The target is an alkylhydroperoxidase-like protein of the AhpD family.

Target sequence: MSGTHATTGRHTMPRVPVHTVDSAPENSRDELKALQARFGKVMNIHGEMAHSPAVLQSYVAIQRVIADYGSFDGCTREAIALAVANVDECAYCQAAHTGGGRAAGLSDEEMIAVRRGAAEFDSKLDALLALAREYTGHVGAVQDATWDNAIVAGWTDEQLSELSVHVTINLFTNYFNHFIQTDLDLPEAPAL

Starting minibinder sequence: MSREDFDPRHLIFLASILEGYLEQGDEDGENLQDAIDAADNLAEAYGFEDREDFLEAAEEYRNQ

The two are predicted to dock like this:
Amino acid sequence: MSGTHATTGRHTMPRVPVHTVDSAPENSRDELKALQARFGKVMNIHGEMAHSPAVLQSYVAIQRVIADYGSFDGCTREAIALAVANVDECAYCQAAHTGGGRAAGLSDEEMIAVRRGAAEFDSKLDALLALAREYTGHVGAVQDATWDNAIVAGWTDEQLSELSVHVTINLFTNYFNHFIQTDLDLPEAPAL
Amino acid sequence: MSREDFDPRHLIFLASILEGYLEQGDEDGENLQDAIDAADNLAEAYGFEDREDFLEAAEEYRNQ
Repeated sequence: MSGTHATTGRHTMPRVPVHTVDSAPENSRDELKALQARFGKVMNIHGEMAHSPAVLQSYVAIQRVIADYGSFDGCTREAIALAVANVDECAYCQAAHTGGGRAAGLSDEEMIAVRRGAAEFDSKLDALLALAREYTGHVGAVQDATWDNAIVAGWTDEQLSELSVHVTINLFTNYFNHFIQTDLDLPEAPAL
Repeated sequence: MSREDFDPRHLIFLASILEGYLEQGDEDGENLQDAIDAADNLAEAYGFEDREDFLEAAEEYRNQ
């Protein structure tokens, strides 16, 4: 008998169902509808976050503050997200930010390089991403040399302070996807 | 809503999802169909004539 999921998968079921706009708690509906309009569907992560207005509203609020006050361009934002997602081993997040990276203007080759940990195509970006990876892997503690390399590469105190919120929003989504066991609803990121 | 309200980056993002499933394949076709449906939904919501018109707009923006 075949037709069931292969036993080789360590696939786990999502811990909560994916909400629709109509099924979501009242205080999640407006934001979930806005996300649906952006993507043409309710993405699995967003439908899962919608169970808690606190989760969904926090996600949207942080993204809005970054959009209003952040200084990194779209390519830099997506590169940070890919580096963090690789360290966190989040398949959903690497897939989502591969799509976001294409939309921002990164090539597939550039995004693979970012995920491998060496953005040789842009040494200034690479210095920032080294900090993002250490921040992620070491609970915010980064080496003095990594910090100094980013300063030498031309990143300012303002930009290095700002990096913390970009890493943190990605930890929020990466950890949420691991915690809830979100199923992929977009293509896998390219193999490394 | 209208085309003028739509952020071109959203066009490129969704187009890349659809293109990704076409390239990688989709084991049971469910994810490809979801991407097709999402593109149809966006085309309708923002006043594109159809999915092909939507995807042409994404390609035009990408080539700028």

All structures and outcomes here are computed, not measured, and come from assessing the predicted binding interface.

## Step 1: I12Q + G20F

In the binder's first helix, Ile12 rests against target Ala103, while Gly20 just grazes target Pro187. Which binds more strongly, I12Q + G20F or its parent, the starting design?

The parent is predicted to bind more strongly and is kept. The variant cannot be placed reliably on the target, so its contacts are unknown. Glutamine may be too polar for the alanine's methyl group, or phenylalanine too large for the space beside the proline.

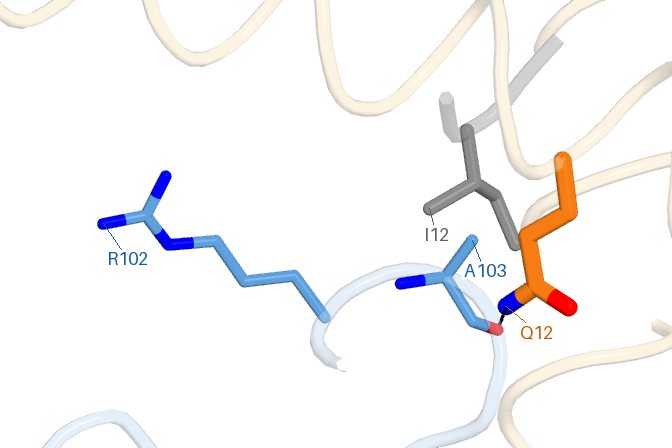
I12Q beside target Arg102 and Ala103, with the old side chain in gray, the new one in orange and target residues in blue. The close-ups each come from a single predicted structure, whose polar contacts are dashed; the discussion ignores those that don't recur across predictions.

## Step 2: F13I + N31Q + L42I

Binder Phe13 lies against target Phe39, Gly99 and Gly100. On the binder's second helix, Asn31 brushes target Leu184 and Asp185, and Leu42 meets target Phe39 and Gly40. Does F13I + N31Q + L42I weaken or strengthen the grip?

It greatly weakens the predicted grip, and the parent stays. No dependable binding arrangement emerges. Glycines leave a helix's backbone exposed, and a flat ring may cover that surface better than branched isoleucine, although any of the edits could be responsible.

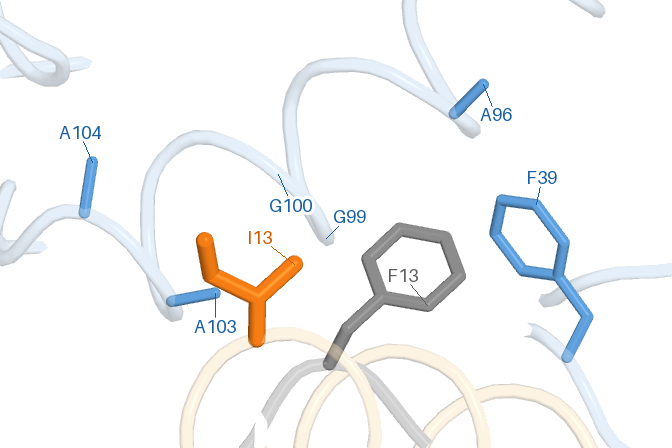
F13I laid onto the parent's pose, with target Phe39, Gly99, Gly100 and their neighbors.

## Step 3: Y21M + A38Y

Binder Tyr21 leans on the target loop at Leu186 and Pro187 and hydrogen-bonds to the Leu186 backbone. Binder Ala38 sits against another target loop, at Gly40 and Lys41. Does Y21M + A38Y sacrifice binding strength?

Yes, predicted strength falls, and neither edit is kept. The variant's placement is uncertain, but flexible methionine might cover the proline less well than a ring, and tyrosine might crowd the spot that alanine fills.

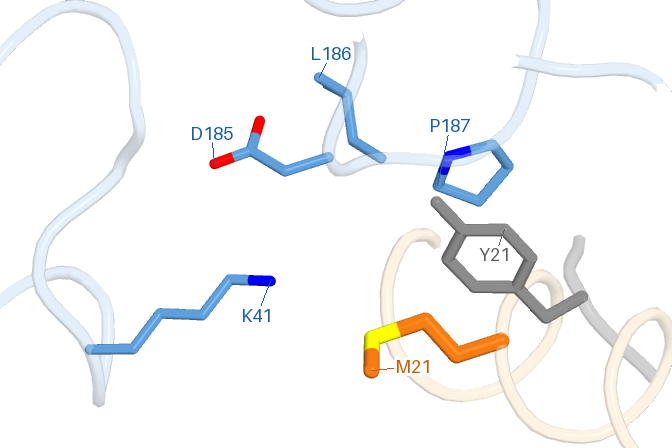
Y21M with target Lys41, Asp185, Leu186 and Pro187.

## Step 4: Q24G + D34E

Near the end of the binder's first helix, Gln24 touches target Pro187 and hydrogen-bonds to the backbone of target Glu188. Binder Asp34 only just reaches target Lys41. Is Q24G + D34E better than the parent, worse or the same?

It is predicted to be worse and is set aside, with no trustworthy picture of its contacts. Glycine has no side chain to make glutamine's bond and tends to loosen helices, which makes it a likelier cause than the swap of one acid for another.

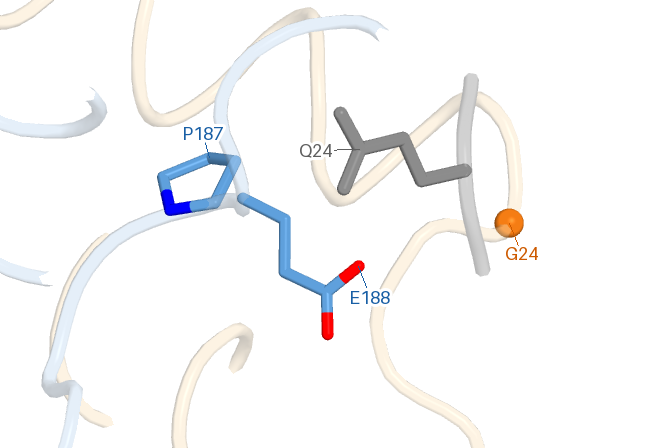
Q24G laid onto the parent's pose, beside target Pro187 and Glu188.

## Step 5: R9F + I17V

Along the binder's first helix, Arg9 skims target Ala103, and Ile17 presses on target Leu186 and Pro187. How would you describe the impact of R9F + I17V on binding?

The predicted impact is positive, and this variant becomes the parent. Phe9 settles against target Gly100 and Ala103, while Val17 keeps isoleucine's partners. Binder Phe13 now reaches target Leu186 and binder Ser16 hydrogen-bonds to target Arg102, though binder His10 loses its bond to target Arg38. A ring plausibly suits the glycine and alanine patch better than a charged chain, but valine may also contribute.

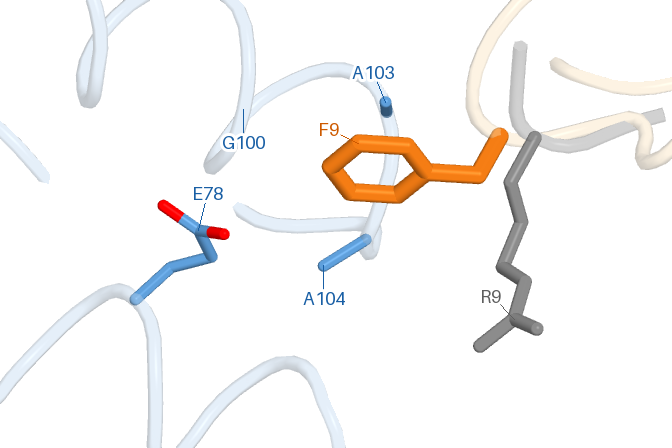
R9F with target Glu78, Gly100, Ala103 and Ala104.

## Step 6: F13I + G20L + A38Y

Binder Phe13 now spans target Phe39, Gly99, Gly100 and Leu186. Binder Gly20 lightly touches target Pro187, and binder Ala38 adjoins target Gly40 and Lys41. Does F13I + G20L + A38Y improve the fit at the interface?

No, modelled binding worsens sharply, and the parent remains. Without a reliable complex, the cause can only be inferred: removing a central ring while enlarging small residues nearby could leave a hollow in one place and an obstruction in another.

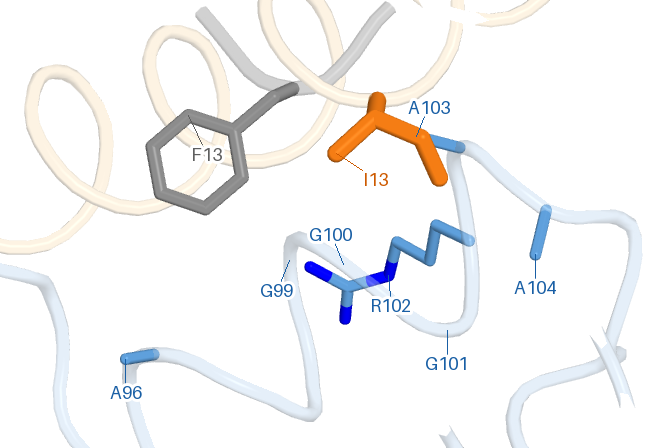
F13I overlaid on the parent's pose, near target Ala96 and Gly99 through Ala104.

## Step 7: H10D + L14V + Y21F

Binder His10 touches target Arg38 and Phe39, and binder Leu14 hardly reaches that same Phe39. Binder Tyr21 covers target Leu186 and Pro187, hydrogen-bonding to the target backbone at Asp185 and Leu186. Which binds more strongly, H10D + L14V + Y21F or the parent?

The variant is predicted to be far stronger and becomes the parent. Asp10 forms a salt bridge with target Arg38, Val14 fits against target Phe39, and Phe21 lies along target Asp185, Leu186 and Pro187. Binder Asn31 also gains a hydrogen bond to the backbone of target Leu184. Charge pairing and closer nonpolar packing may both help, and the tyrosine hydroxyl appears dispensable.

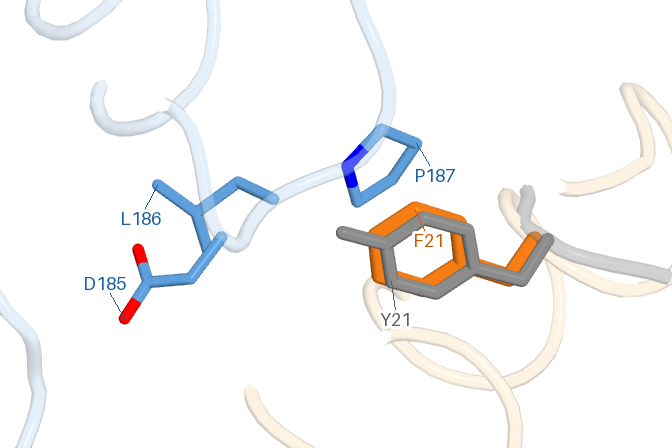
Y21F beside target Asp185, Leu186 and Pro187.

## Step 8: D10Y + R62P

Binder Asp10 pairs with target Arg38. In the binder's third helix, Arg62 touches target Arg102, bringing like charges together. Does D10Y + R62P tighten or loosen the grip?

Neither: the computed grip is essentially unchanged, so the parent stays. Tyr10 trades the salt bridge for packing against target Arg38 and Phe39, and Pro62 makes no lasting contact. Binder Asp34 gains a salt bridge to target Lys41, while binder Phe9 loses a contact with target Ala104. These gains and losses may cancel.

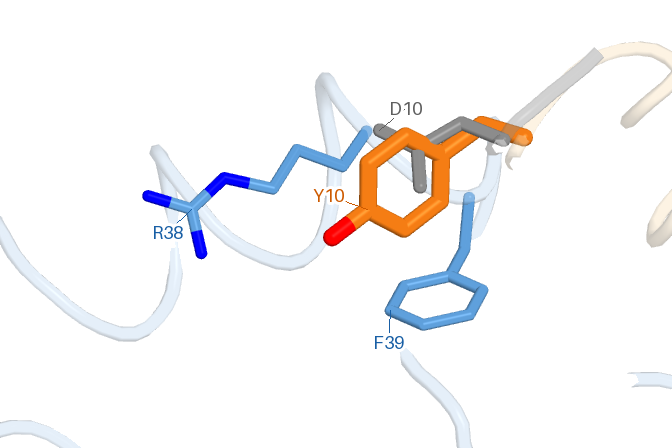
D10Y with target Arg38 and Phe39.

## Step 9: A38W + N41S

Binder Ala38 nestles against target Gly40 and Lys41, and binder Asn41 hydrogen-bonds to that glycine's backbone. Does A38W + N41S cost binding strength?

Yes, strength is predicted to drop, and the edits are discarded. Trp38 reaches target Arg38, Phe39 and Gly40, but Ser41 has no steady partner. Although binder Gln24 and Asp34 gain contacts, Phe13 loses target Leu186, Val14 loses target Phe39, and Asn31 loses its bond to target Leu184. Serine is probably too short for asparagine's bond, and bulky tryptophan may shift the binder.

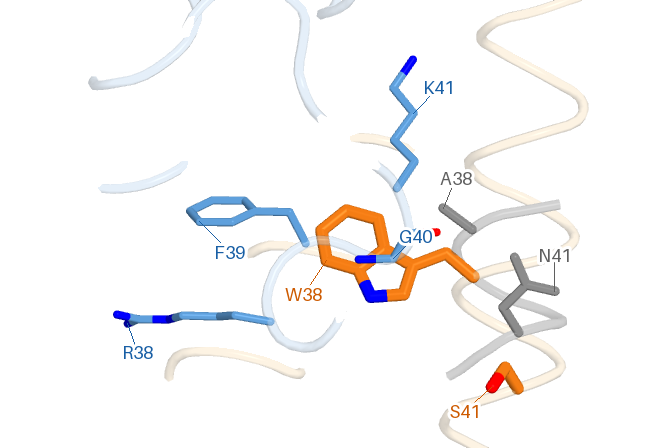
A38W + N41S beside target Arg38, Phe39, Gly40 and Lys41.

## Step 10: R3Q + F6A

In the binder's opening loop, Arg3 has no consistent contact, and Phe6 only brushes target Ala37 and Arg38. Is R3Q + F6A better, worse or the same for binding?

It is better in the prediction and becomes the parent. Neither new residue holds on to the target. Elsewhere, binder Phe13 gains target Met43 and binder Asp34 forms a salt bridge with target Lys41, while binder Leu42 loses target Phe39. The benefit may be indirect, since contacts at the edited positions do not explain it.

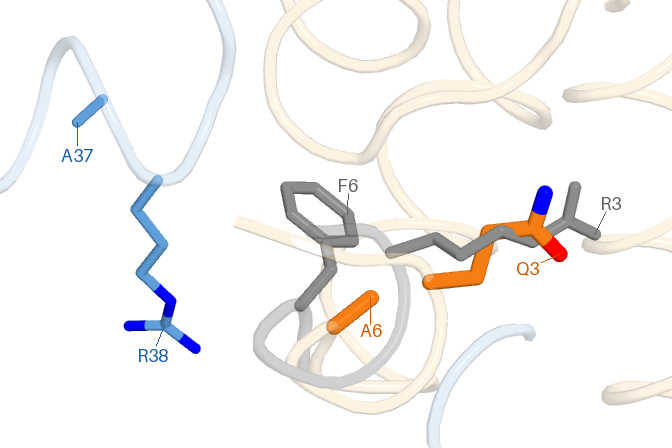
R3Q + F6A with target Ala37 and Arg38.

## Step 11: I12L + S16Q

Binder Ile12 rests on target Ala103, and a helical turn away, binder Ser16 hydrogen-bonds to target Arg102. What impact would you expect from I12L + S16Q?

The computed impact is strongly negative, and the parent is retained. Leu12 still meets target Ala103, but Gln16 lies against target Arg102 without the hydrogen bond. Binder Phe13 loses target Met43, and binder Arg62 parts from target Arg102. A short hydroxyl side chain may fit here better than a long amide, though leucine's different shape could also matter.

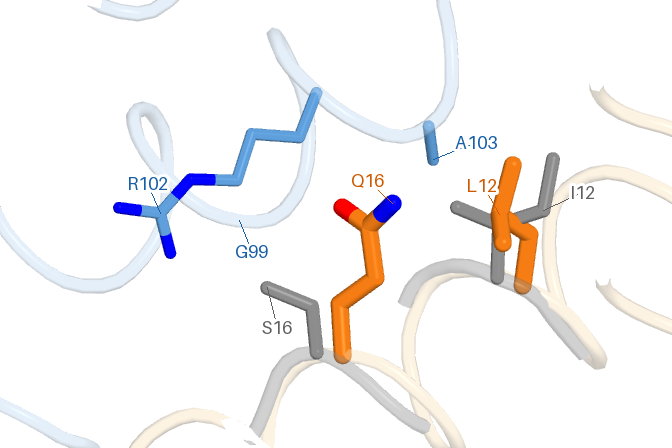
I12L + S16Q beside target Gly99, Arg102 and Ala103.

## Step 12: N31Y + D34W

Binder Asn31 bonds to the backbone of target Leu184 and touches target Asp185, while binder Asp34 pairs with target Lys41. Does N31Y + D34W make the surfaces more complementary?

No, predicted binding worsens, and the parent stays. Tyr31 spreads over target His11, Asp183, Leu184 and Asp185, with hydrogen bonds to target Asn44 and Asp183. Trp34, however, merely grazes the lysine, and binder Phe13 loses target Leu186. Giving up the salt bridge, backbone bond and central packing may outweigh what tyrosine adds.

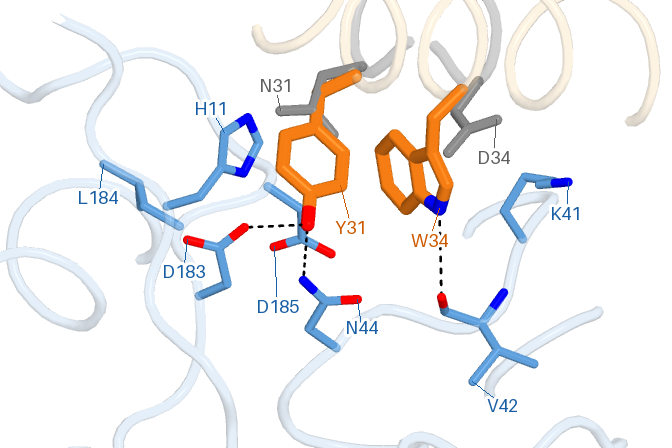
N31Y + D34W among target residues including His11, Lys41, Asn44, Asp183 and Leu184.

## Step 13: Q24V + R62K

Binder Gln24 meets target Pro187 and bonds to the backbone of target Glu188, while binder Arg62 lies against target Arg102. How does Q24V + R62K rank against the parent?

The parent is predicted to bind far more strongly and is kept. The variant finds no convincing placement. Lysine preserves the positive charge, whereas valine's side chain cannot hydrogen-bond. Together with step 4, this points toward the loss of Gln24, without isolating it.

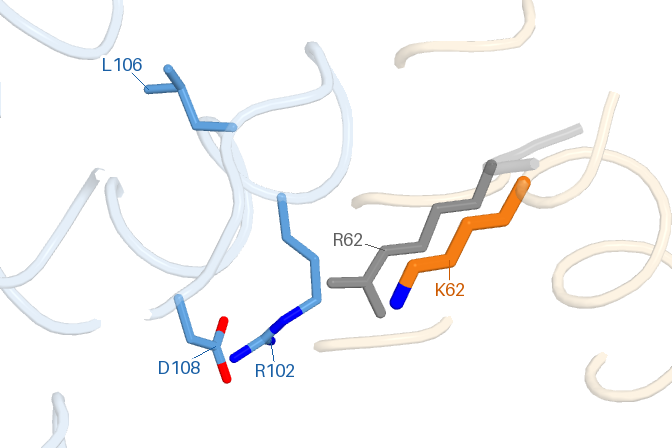
R62K with target Arg102, Leu106 and Asp108.

## Step 14: F21Q + E27W

Binder Phe21 covers target Asp185, Leu186 and Pro187, whereas Glu27, in a binder loop, has no regular target partner. Does F21Q + E27W strengthen or weaken the hold?

It weakens the modelled hold severely, so neither edit carries forward. The new contacts cannot be assigned with confidence. Polar glutamine is probably a poor substitute for a ring against leucine and proline, though tryptophan might also disturb the binder's loop.

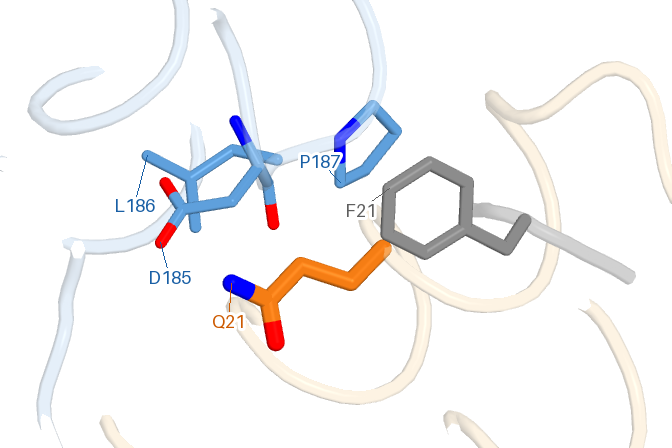
F21Q laid onto the parent's pose, beside target Asp185, Leu186 and Pro187.

## Step 15: F21N + R62D

Binder Phe21 lies along target Asp185 through Pro187, and binder Arg62 faces the like charge of target Arg102. Does F21N + R62D give up binding strength?

Yes, a great deal by prediction, and the parent remains. An aspartate could in principle attract the arginine, but there is no reliable complex to show it. As in step 14, replacing Phe21 with a polar amide seems the likelier source of harm.

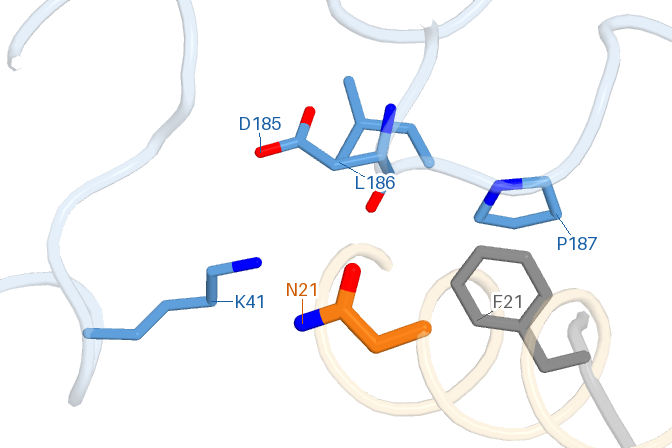
F21N with target Lys41, Asp185, Leu186 and Pro187.

## Step 16: E27D + L42F

Binder Glu27 makes no sustained contact, and binder Leu42 rests on target Gly40. Is E27D + L42F better than the parent, worse or equivalent?

It is computed to be worse and is dropped. Asp27 still has no target partner, Phe42 meets target Arg38 instead of Gly40, and binder Arg62 leaves target Arg102. The larger ring may not fit where leucine sits against the loop.

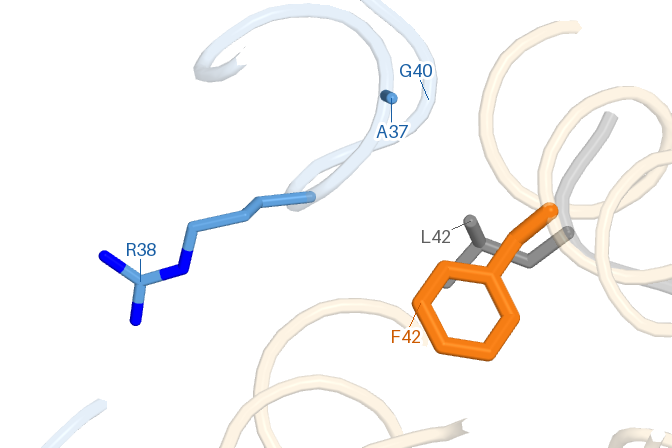
L42F beside target Ala37, Arg38 and Gly40.

## Step 17: F13I + G20S

Binder Phe13 is now surrounded by target Phe39, Met43, Gly99, Gly100 and Leu186, while binder Gly20 skims target Pro187. How would F13I + G20S affect binding?

The predicted effect is very unfavorable, with no clear bound arrangement, and the parent stays. Every variant carrying F13I fares far worse, suggesting that isoleucine cannot fill the ring's place. Still, F13I never appears alone, and every variant replacing Gly20 also loses ground.

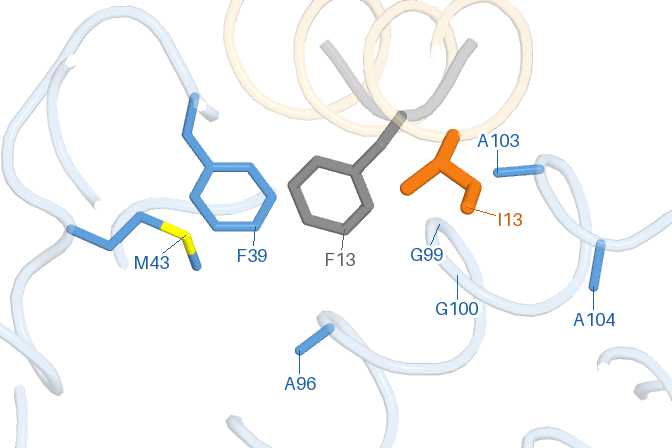
F13I laid onto the parent's pose, among target residues including Phe39, Met43, Gly99 and Gly100.

## Step 18: N31K + L42F

Binder Asn31 touches target Asp185 and bonds to the backbone of target Leu184, while binder Leu42 contacts target Gly40. Does N31K + L42F improve the match with the target?

No, binding is predicted to worsen, and the parent is kept. Lys31 preserves the backbone bond but loses the packing against Asp185. Phe42 again moves to target Arg38, binder Phe13 loses target Met43, and binder Arg62 separates from target Arg102. The resemblance to step 16 suggests that L42F contributes.

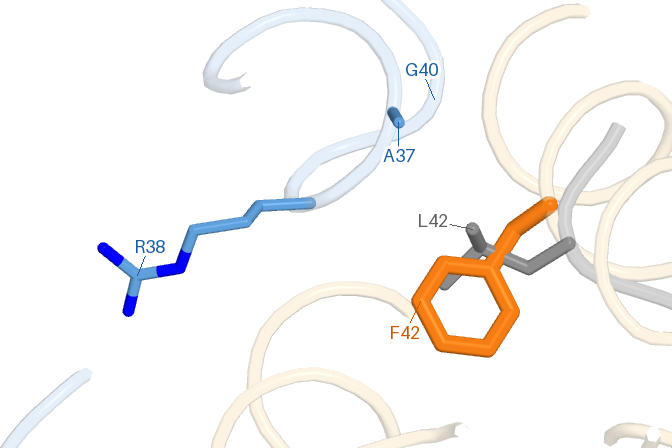
L42F with target Ala37, Arg38 and Gly40.

## What the predictions favor

The best design comes from step 10 and carries R3Q + F6A + R9F + H10D + L14V + I17V + Y21F. Its interface is modelled with confidence, and it is predicted to bind far better than the start.

Final sequence: MSQEDADPFDLIFVASVLEGFLEQGDEDGENLQDAIDAADNLAEAYGFEDREDFLEAAEEYRNQ

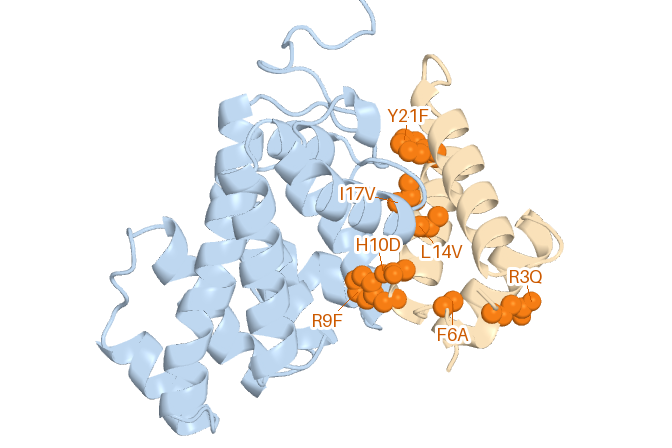
The final complex, with the target in pale blue, the binder in pale orange and side chains that differ from the start as orange spheres.

The predictions favor a nonpolar face on the binder's first helix. Phe9, Ile12 and Phe13 cover the target's glycine and alanine patch between Gly99 and Ala104, with Phe13 also reaching target Phe39, Met43 and Leu186. Compact Val14 meets target Phe39, while Val17 and aromatic Phe21 cover target Leu186 and Pro187.

Around this face, they favor polar side chains of suitable length. Binder Ser16 bonds to target Arg102, and binder Gln24, Asn31 and Asn41 bond to the target backbone at Glu188, Leu184 and Gly40, respectively. Binder Asp10 and Asp34 pair with target Arg38 and Lys41, although tyrosine at position 10 is tolerated alongside R62P.

They disfavor variants that replace binder Phe13 with isoleucine, put an amide at 21, remove the hydrogen bonds at 16 or 24, or add bulk at 20, 34, 38 or 42. Because the edits always come in groups, each preference is an inference, best supported where different combinations agree.